Student: How does a binder grip a patch of valines and prolines, where most hydrogen-bond partners are backbone atoms? That is the problem posed by the Ubiquitin 3 binding protein But2 C-terminal domain-containing protein of Sphaerobolus stellatus.

The target: MHFQLSTILSLSILAVSTMASPQFLPGPGVTLSFADGTTEHFPFDTCIPSAEDGLGSTVTFATFSEAVICTLFNQADCDGTVSVPVPFPPIVPVPNPFVAGFIVNSATCSSV

The starting 86-residue minibinder: DLITEFALAFIEFFAAMAEIGMPRERGLEYASEAYVALVRGEREKAEEEKRKLEENYEEFKERFKGHPEAIAKYERVYELLKEILQ

Predicted starting complex, target first:
């Protein structure tokens, strides 16, 4: 009885540990924070298709899990005119990263 | 750290150039390549891009003489790159 109770508790502790897995942390990529308070996460080397979320709210800042170079596009879905590769530092929130005088609507980012 | 300051200064330089319709300007390209080199620890490549920025500076000043903020952003990026590589 006592040994089996200890074994069950050990399995429960292990299960709790696995439930606190990487799903709480979004992993490598770009996290966009929008004016309506929502966030979206995009893996590197994929198209960030819009500077707006599905509710029409615009991005206010971005964070990057590591040092990156992004290509910025003046149309949605990574279409239209492109920028030079633009570097972004890791971790530090970058305010308004996609709204410069060159109207940015989409981007692709790669780790350096 | 200085590499982070360089990236942030580059973002401001890019914003200034993009605002005047020049998001692909040559100096932006050199600074972008320097950042990649610095993050990768490729000192010789970073030195090469710094030299290109130095060589491009007089032409840049003449071409953008009506845009003193853009010139200041170019200078800031270059000065940070010099500080990192000293």
């Amino acid at each position: 009885m006592h040994f089996q109770l200890s074994t069950i508790l050990s399995l429960s502790i292990l299960a709790v540990s696995t439930m606190a897995s990487p799903q709480f942390l979004p992993g490598p990529g770009v996290t966009l924070s929008f004016a309506d308070g929502t966030t979206e996460h995009f893996p590197f080397d994929t198209c960030i298709p819009s500077a707006e979320d599905g509710l029409g709210s615009t991005v206010t800042f971005a964070t990057f899990s590591e040092a990156v170079i992004c290509t910025l596009f003046n149309q949605a879905d990574c279409d239209g005119t492109v920028s030079v590769p633009v570097p972004f530092p890791p971790i530090v929130p970058v305010p308004n990263p996609f709204v410069a005088g060159f109207i940015v609507n989409s981007a692709t980012c790669s780790s350096v | 750290d200085l590499i982070t300051e360089f990236a942030l200064a580059f973002i401001e330089f890019f914003a200034a150039m993009a605002e005047i319709g020049m998001p692909r300007e040559r100096g932006l390209e050199y600074a972008s390549e320097a950042y990649v080199a610095l993050v990768r620890g490729e000192r010789e490549k970073a030195e090469e891009e710094k030299r290109k920025l130095e060589e491009n500076y007089e032409e840049f000043k003449e071409r953008f003489k009506g845009h003193p903020e853009a010139i200041a952003k170019y200078e800031r990026v270059y000065e940070l790159l010099k500080e990192i590589l000293q």

Tutor: Such a surface offers little charge to pair with, so shape should matter. Every complex here is modelled, and every outcome is a prediction rather than a measurement. Each mutant is compared with the template, the best design so far.

Student: Does the binder swap T4D favour binding or disfavour it?

Tutor: Neither, the prediction suggests. Threonine and aspartate both rest against target P89 from helix 1. The template keeps T4.

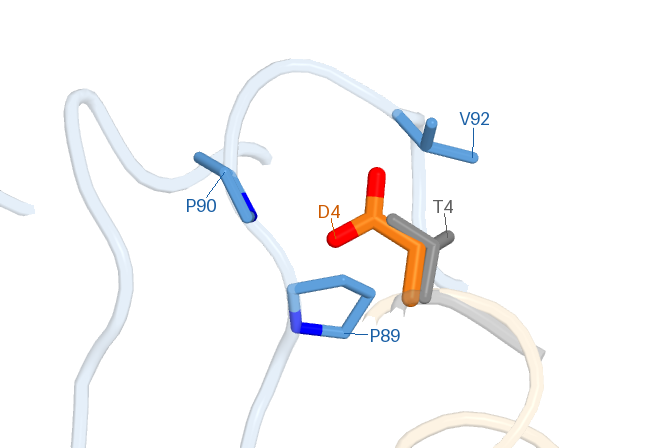
T4D near target P89, P90 and V92, with the old side chain gray, the new one orange and target residues blue. Here and below, any dashes link polar atoms that lie close in one sampled model; the text goes by what most predictions agree on, which may be fewer bonds.

Student: Is the E29Q, Y35L mutant predicted to bind more strongly?

Tutor: No, more weakly. In helix 2, E29 only grazes the target, whereas Y35 lies against target P87 and hydrogen-bonds to the F88 backbone. Leucine's side chain cannot make that bond, a possible cause, but the mutant has no reliable placement.

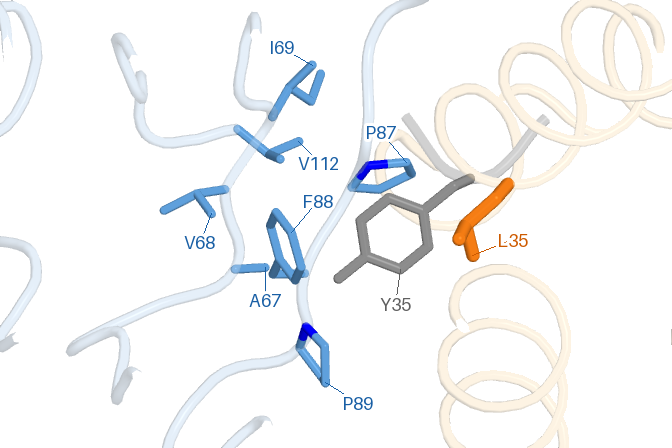
Y35L near target I69, P87 and F88.

Student: What does Y35Q alone do to complex formation?

Tutor: It is predicted to disfavour it. Glutamine still meets target P87 but loses the bond to F88, while binder T4 and L8 leave target P89, and binder V36 leaves target V112. The tyrosine may help seat both helices.

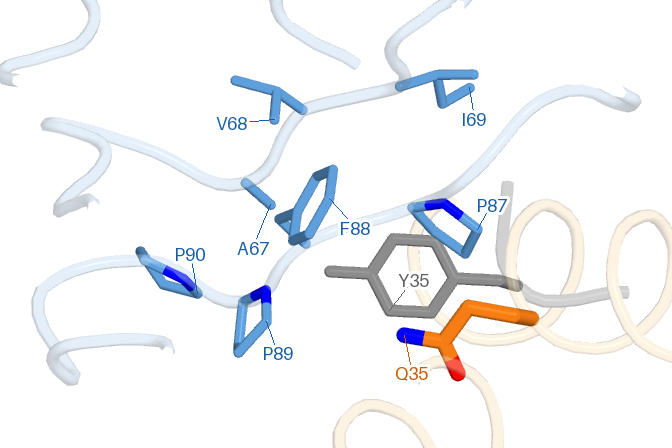
Y35Q near target P87, F88 and P89.

Student: Do A7G, A18I and Y35K disrupt association?

Tutor: Yes, severe disruption is predicted, with no dependable pose. Besides replacing the tyrosine, they alter alanines that touch target P89 and F102, so the blame cannot be divided.

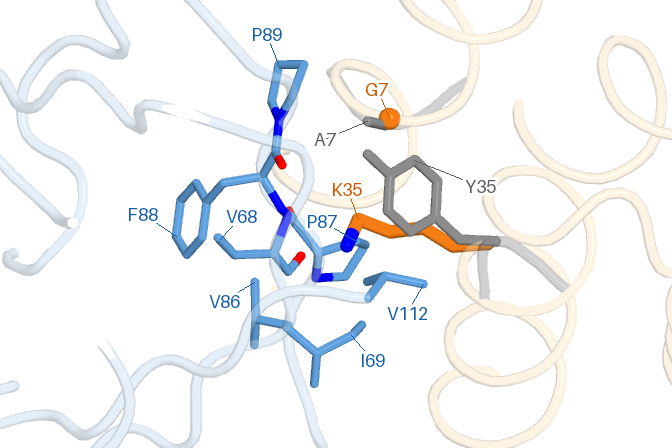
Y35K and A7G, laid onto the earlier design's pose, near target P87, F88 and P89.

Student: Is A31G favourable or unfavourable for binding?

Tutor: Favourable, by prediction, so it enters the template. Neither residue at this helix 2 position steadily touches the target. Binder P23 gains contact with target S83, but the contacts don't really explain the improvement.

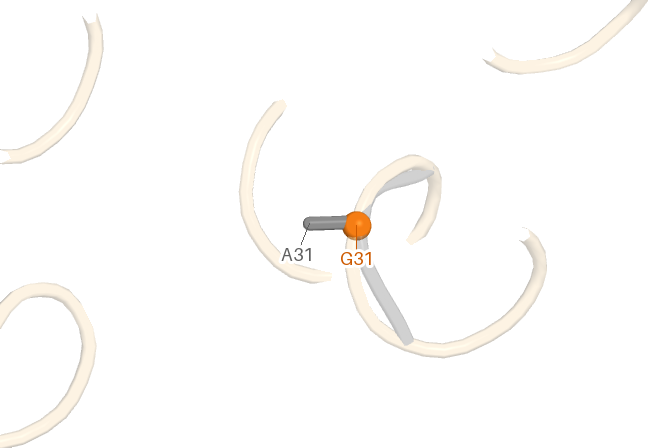
A31G, with no target residue near enough to draw.

Student: Should the E19R, I20L, R63K mutant bind more strongly?

Tutor: Yes, it is predicted to, and all three swaps carry forward. In helix 1, R19 settles against target G101, which E19 only brushed, though binder R24 leaves target V82. Positions 20 and 63 make no steady contact. Arginine's reach may help, but its effect isn't isolated.

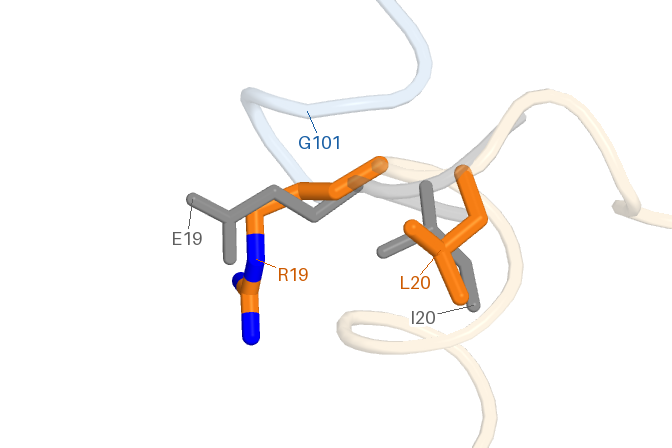
E19R and I20L near target G101.

Student: Predict how T4D affects complex formation on this template.

Tutor: It is now predicted to be disfavoured. D4 still touches target P89 and binder R24 regains target V82, but binder Y35 loses its bond to target F88. A formerly neutral swap may shift the seating in a new background.

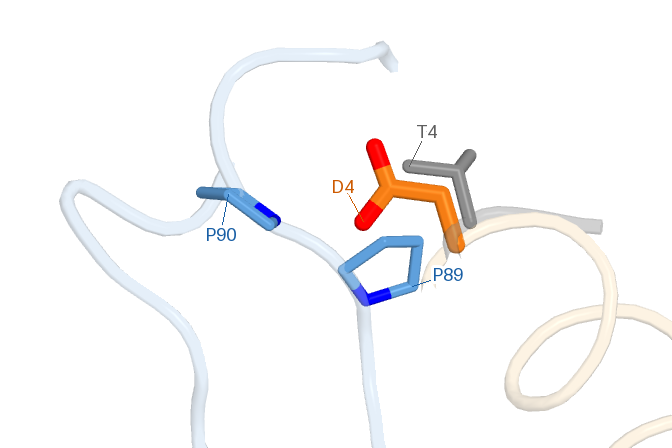
T4D near target P89 and P90.

Student: Do R24M and E49M disrupt association?

Tutor: Yes, in the model they do. Loop residue 24 trades target V84 for V82, and binder P23 leaves target F102, although binder F14 gains target V84. Position 49, in helix 3, has no steady contact, making the loop swap the likelier cause.

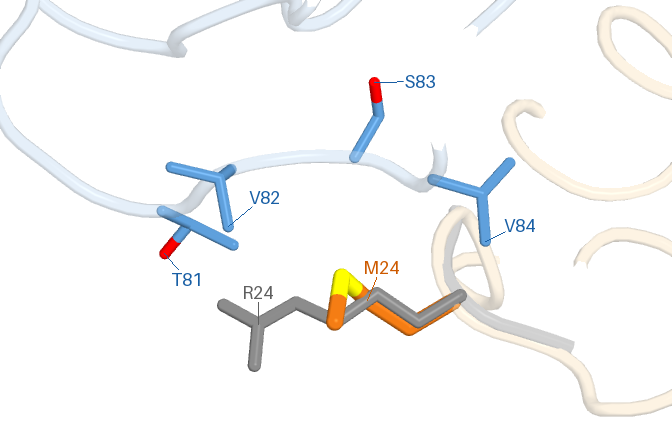
R24M near target V82, S83 and V84.

Student: Do F14N and E29I favour binding or disfavour it?

Tutor: They are predicted to favour it, and both join the template. F14, in helix 1, lay against target L72, S83, V86, V99 and F102; asparagine instead hydrogen-bonds to the V99 backbone. I29 gives target V84 a nonpolar partner where glutamate hardly reached. Elsewhere, binder I11, P23 and Y35 gain contacts while A15, A18 and R19 lose some, so the benefit may lie in the overall fit.

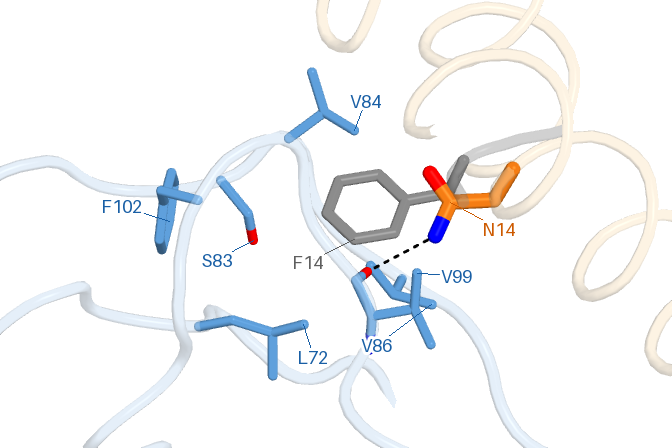
F14N near target L72, V86, V99 and F102.

Student: Is the N14F, R24S, I29R mutant expected to bind more strongly?

Tutor: No, far more weakly. Phenylalanine recovers nonpolar packing but gives up the bond to target V99. Serine loses arginine's bond to the target V82 backbone, and both S24 and R29 merely skim target V84. Backbone bonds gained at target V84 and P85 apparently don't compensate.

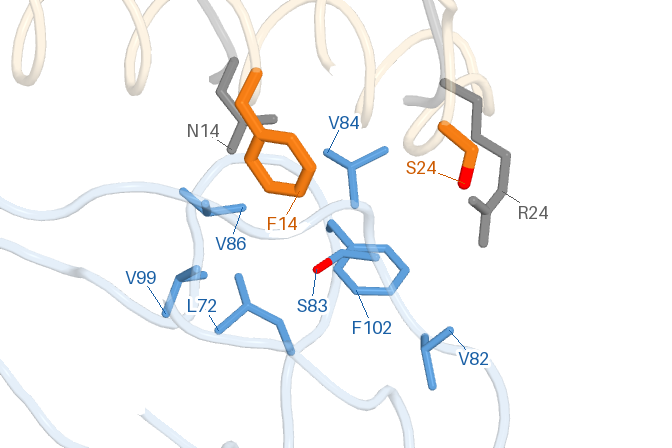
N14F and R24S near target V82, V84 and V99.

Student: What is the prediction for complex formation with A15Q?

Tutor: About unchanged. Glutamine reaches from helix 1 to target V99, which alanine scarcely met, and bonds to the N96 backbone. The cost of ordering and dehydrating it may cancel the gain. A15 stays.

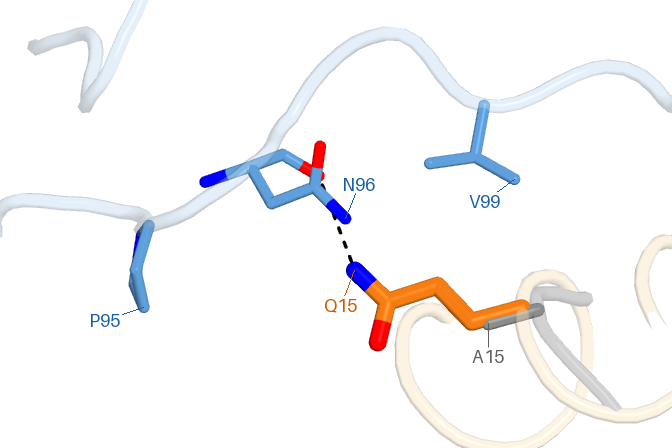
A15Q near target P95, N96 and V99.

Student: Do I29L and Y35W disrupt association?

Tutor: Yes, the predicted loss is large. Tryptophan keeps tyrosine's packing and adds target P89, but lacks the bond to F88. Meanwhile, binder L29 and R24 lose hold of target V84. Either loss could matter.

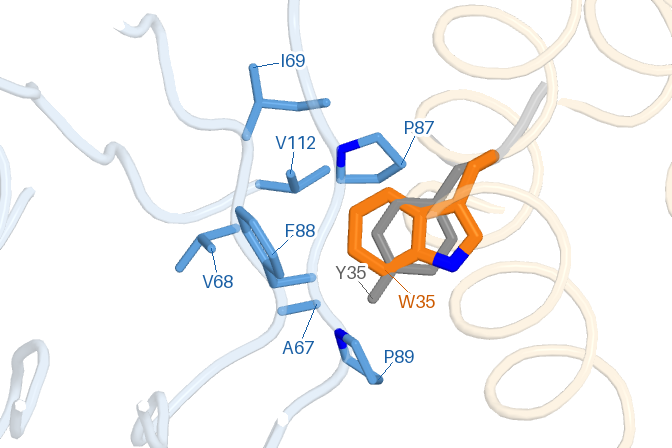
Y35W near target A67, P87, F88 and P89.

Student: Which way do V39Y and R40Y move binding?

Tutor: They are predicted to disfavour it strongly. In helix 2, both original residues touch target V112, and the valine also meets target A67. Two rings may crowd that corner, though no trustworthy pose shows it.

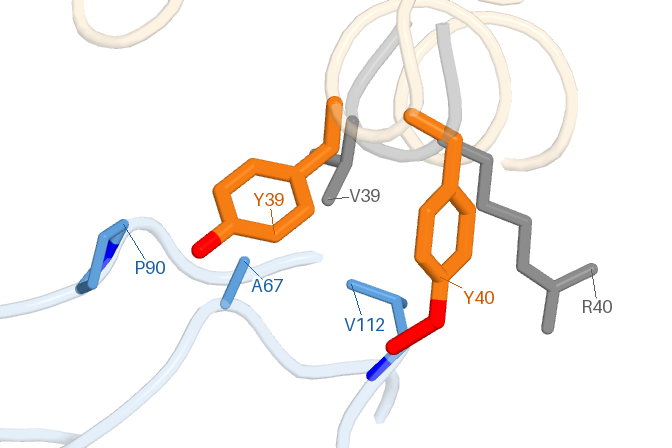
V39Y and R40Y near target A67, P90 and V112.

Student: Is stronger binding predicted with A7V, F10T and P23F?

Tutor: No, much weaker binding. The original residues touch target P89, P87 and G101, respectively. Changing all their sizes may spoil the fit, but the mutant's placement is too uncertain to tell.

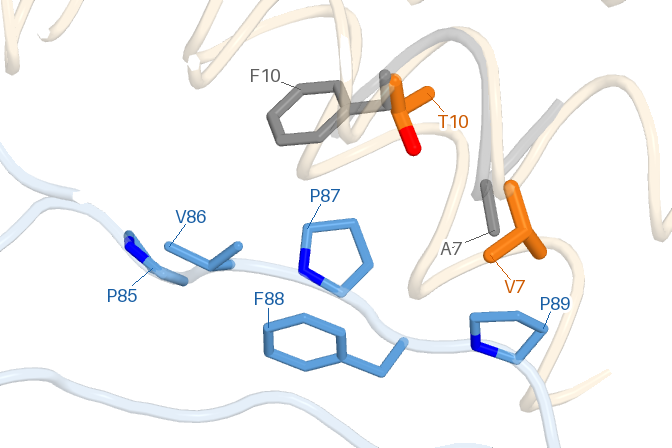
F10T and A7V, laid onto the earlier design's pose, near target P87 and P89.

Student: Predict complex formation with A18H, P23T and V39F.

Tutor: It is expected to be heavily disfavoured, again without a settled pose. Binder A18 and P23 sit against target A100 and G101, and binder V39 against target A67 and V112. Rings may be too bulky at 18 and 39, and losing proline may loosen the loop.

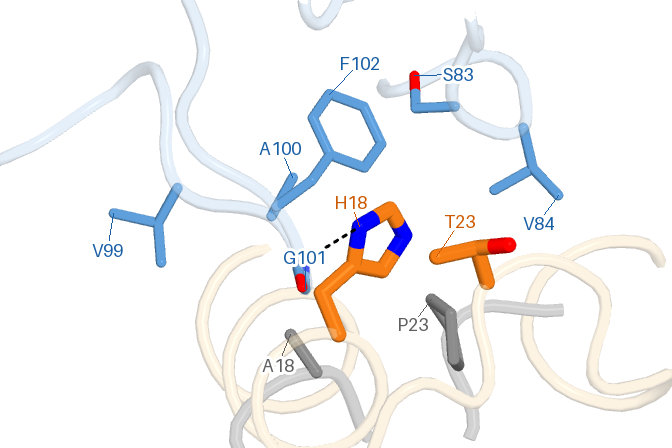
A18H and P23T near target A100, G101 and F102.

Student: Do A18K, R24Q and Y35F disrupt association?

Tutor: Yes, greatly, by prediction. Phenylalanine lacks the hydroxyl for bonding to target F88, and the arginine that bonds to target V82 is gone too. With three swaps and no convincing pose, the cause stays open.

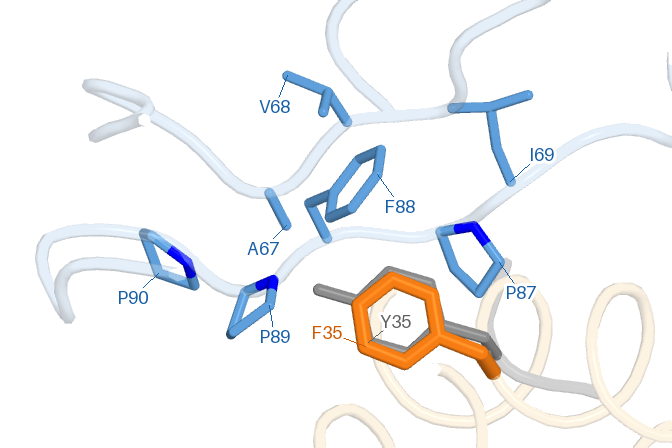
Y35F near target A67, P87 and F88.

Student: Does F10D favour binding or disfavour it?

Tutor: It sharply disfavours predicted binding. The helix 1 ring lay against target P87, which aspartate hardly reaches, and binder I29 also leaves target V84. A short, charged side chain probably makes a poor partner for proline's nonpolar ring.

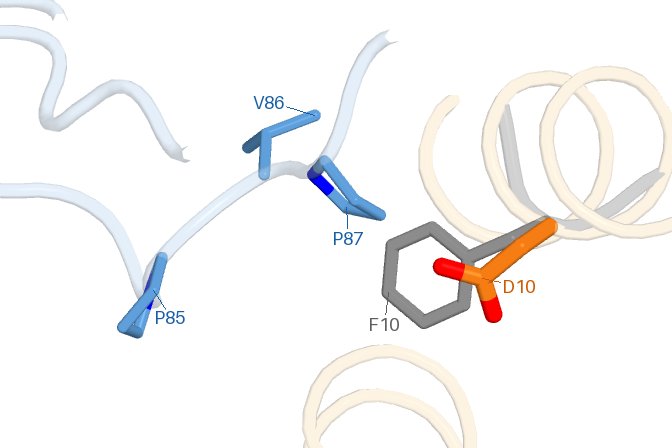
F10D near target P85, V86 and P87.

Student: Which design comes out best?

Tutor: The template carrying F14N, E19R, I20L, E29I, A31G and R63K. It is predicted to bind far better than the start, with a confidently modelled interface.

Its sequence: DLITEFALAFIEFNAAMARLGMPRERGLIYGSEAYVALVRGEREKAEEEKRKLEENYEEFKEKFKGHPEAIAKYERVYELLKEILQ

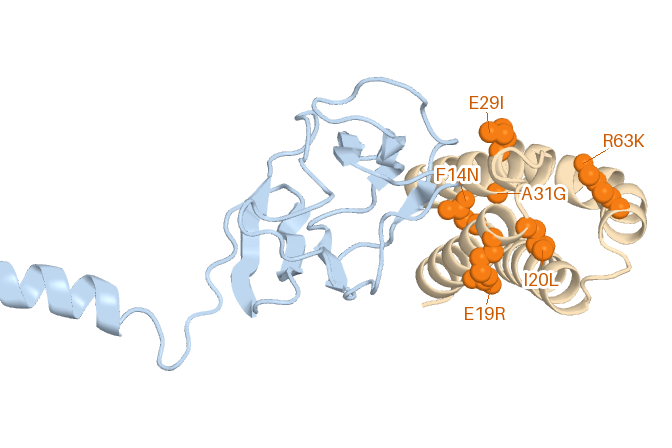
The final complex, with the target pale blue, the binder pale orange and side chains that differ from the start as orange spheres.

Student: So what does this target want from a binder?

Tutor: The predictions favour nonpolar packing along target V84 to P89, pinned by hydrogen bonds to the target backbone. Single swaps give the clearest support to binder F10, a ring against target P87, and binder Y35, which both packs and bonds to target F88. Combined swaps support a small amide at 14 together with isoleucine at 29, and arginine at 24. Glycine is favoured at 31, for unclear reasons.

They argue against aspartate at 10 and, depending on background, at 4, and every mutant replacing Y35 fares worse. Less certainly, they favour keeping binder A7, A18, P23 and V39 over bulkier residues. An added contact, as Q15 shows, need not improve predicted binding.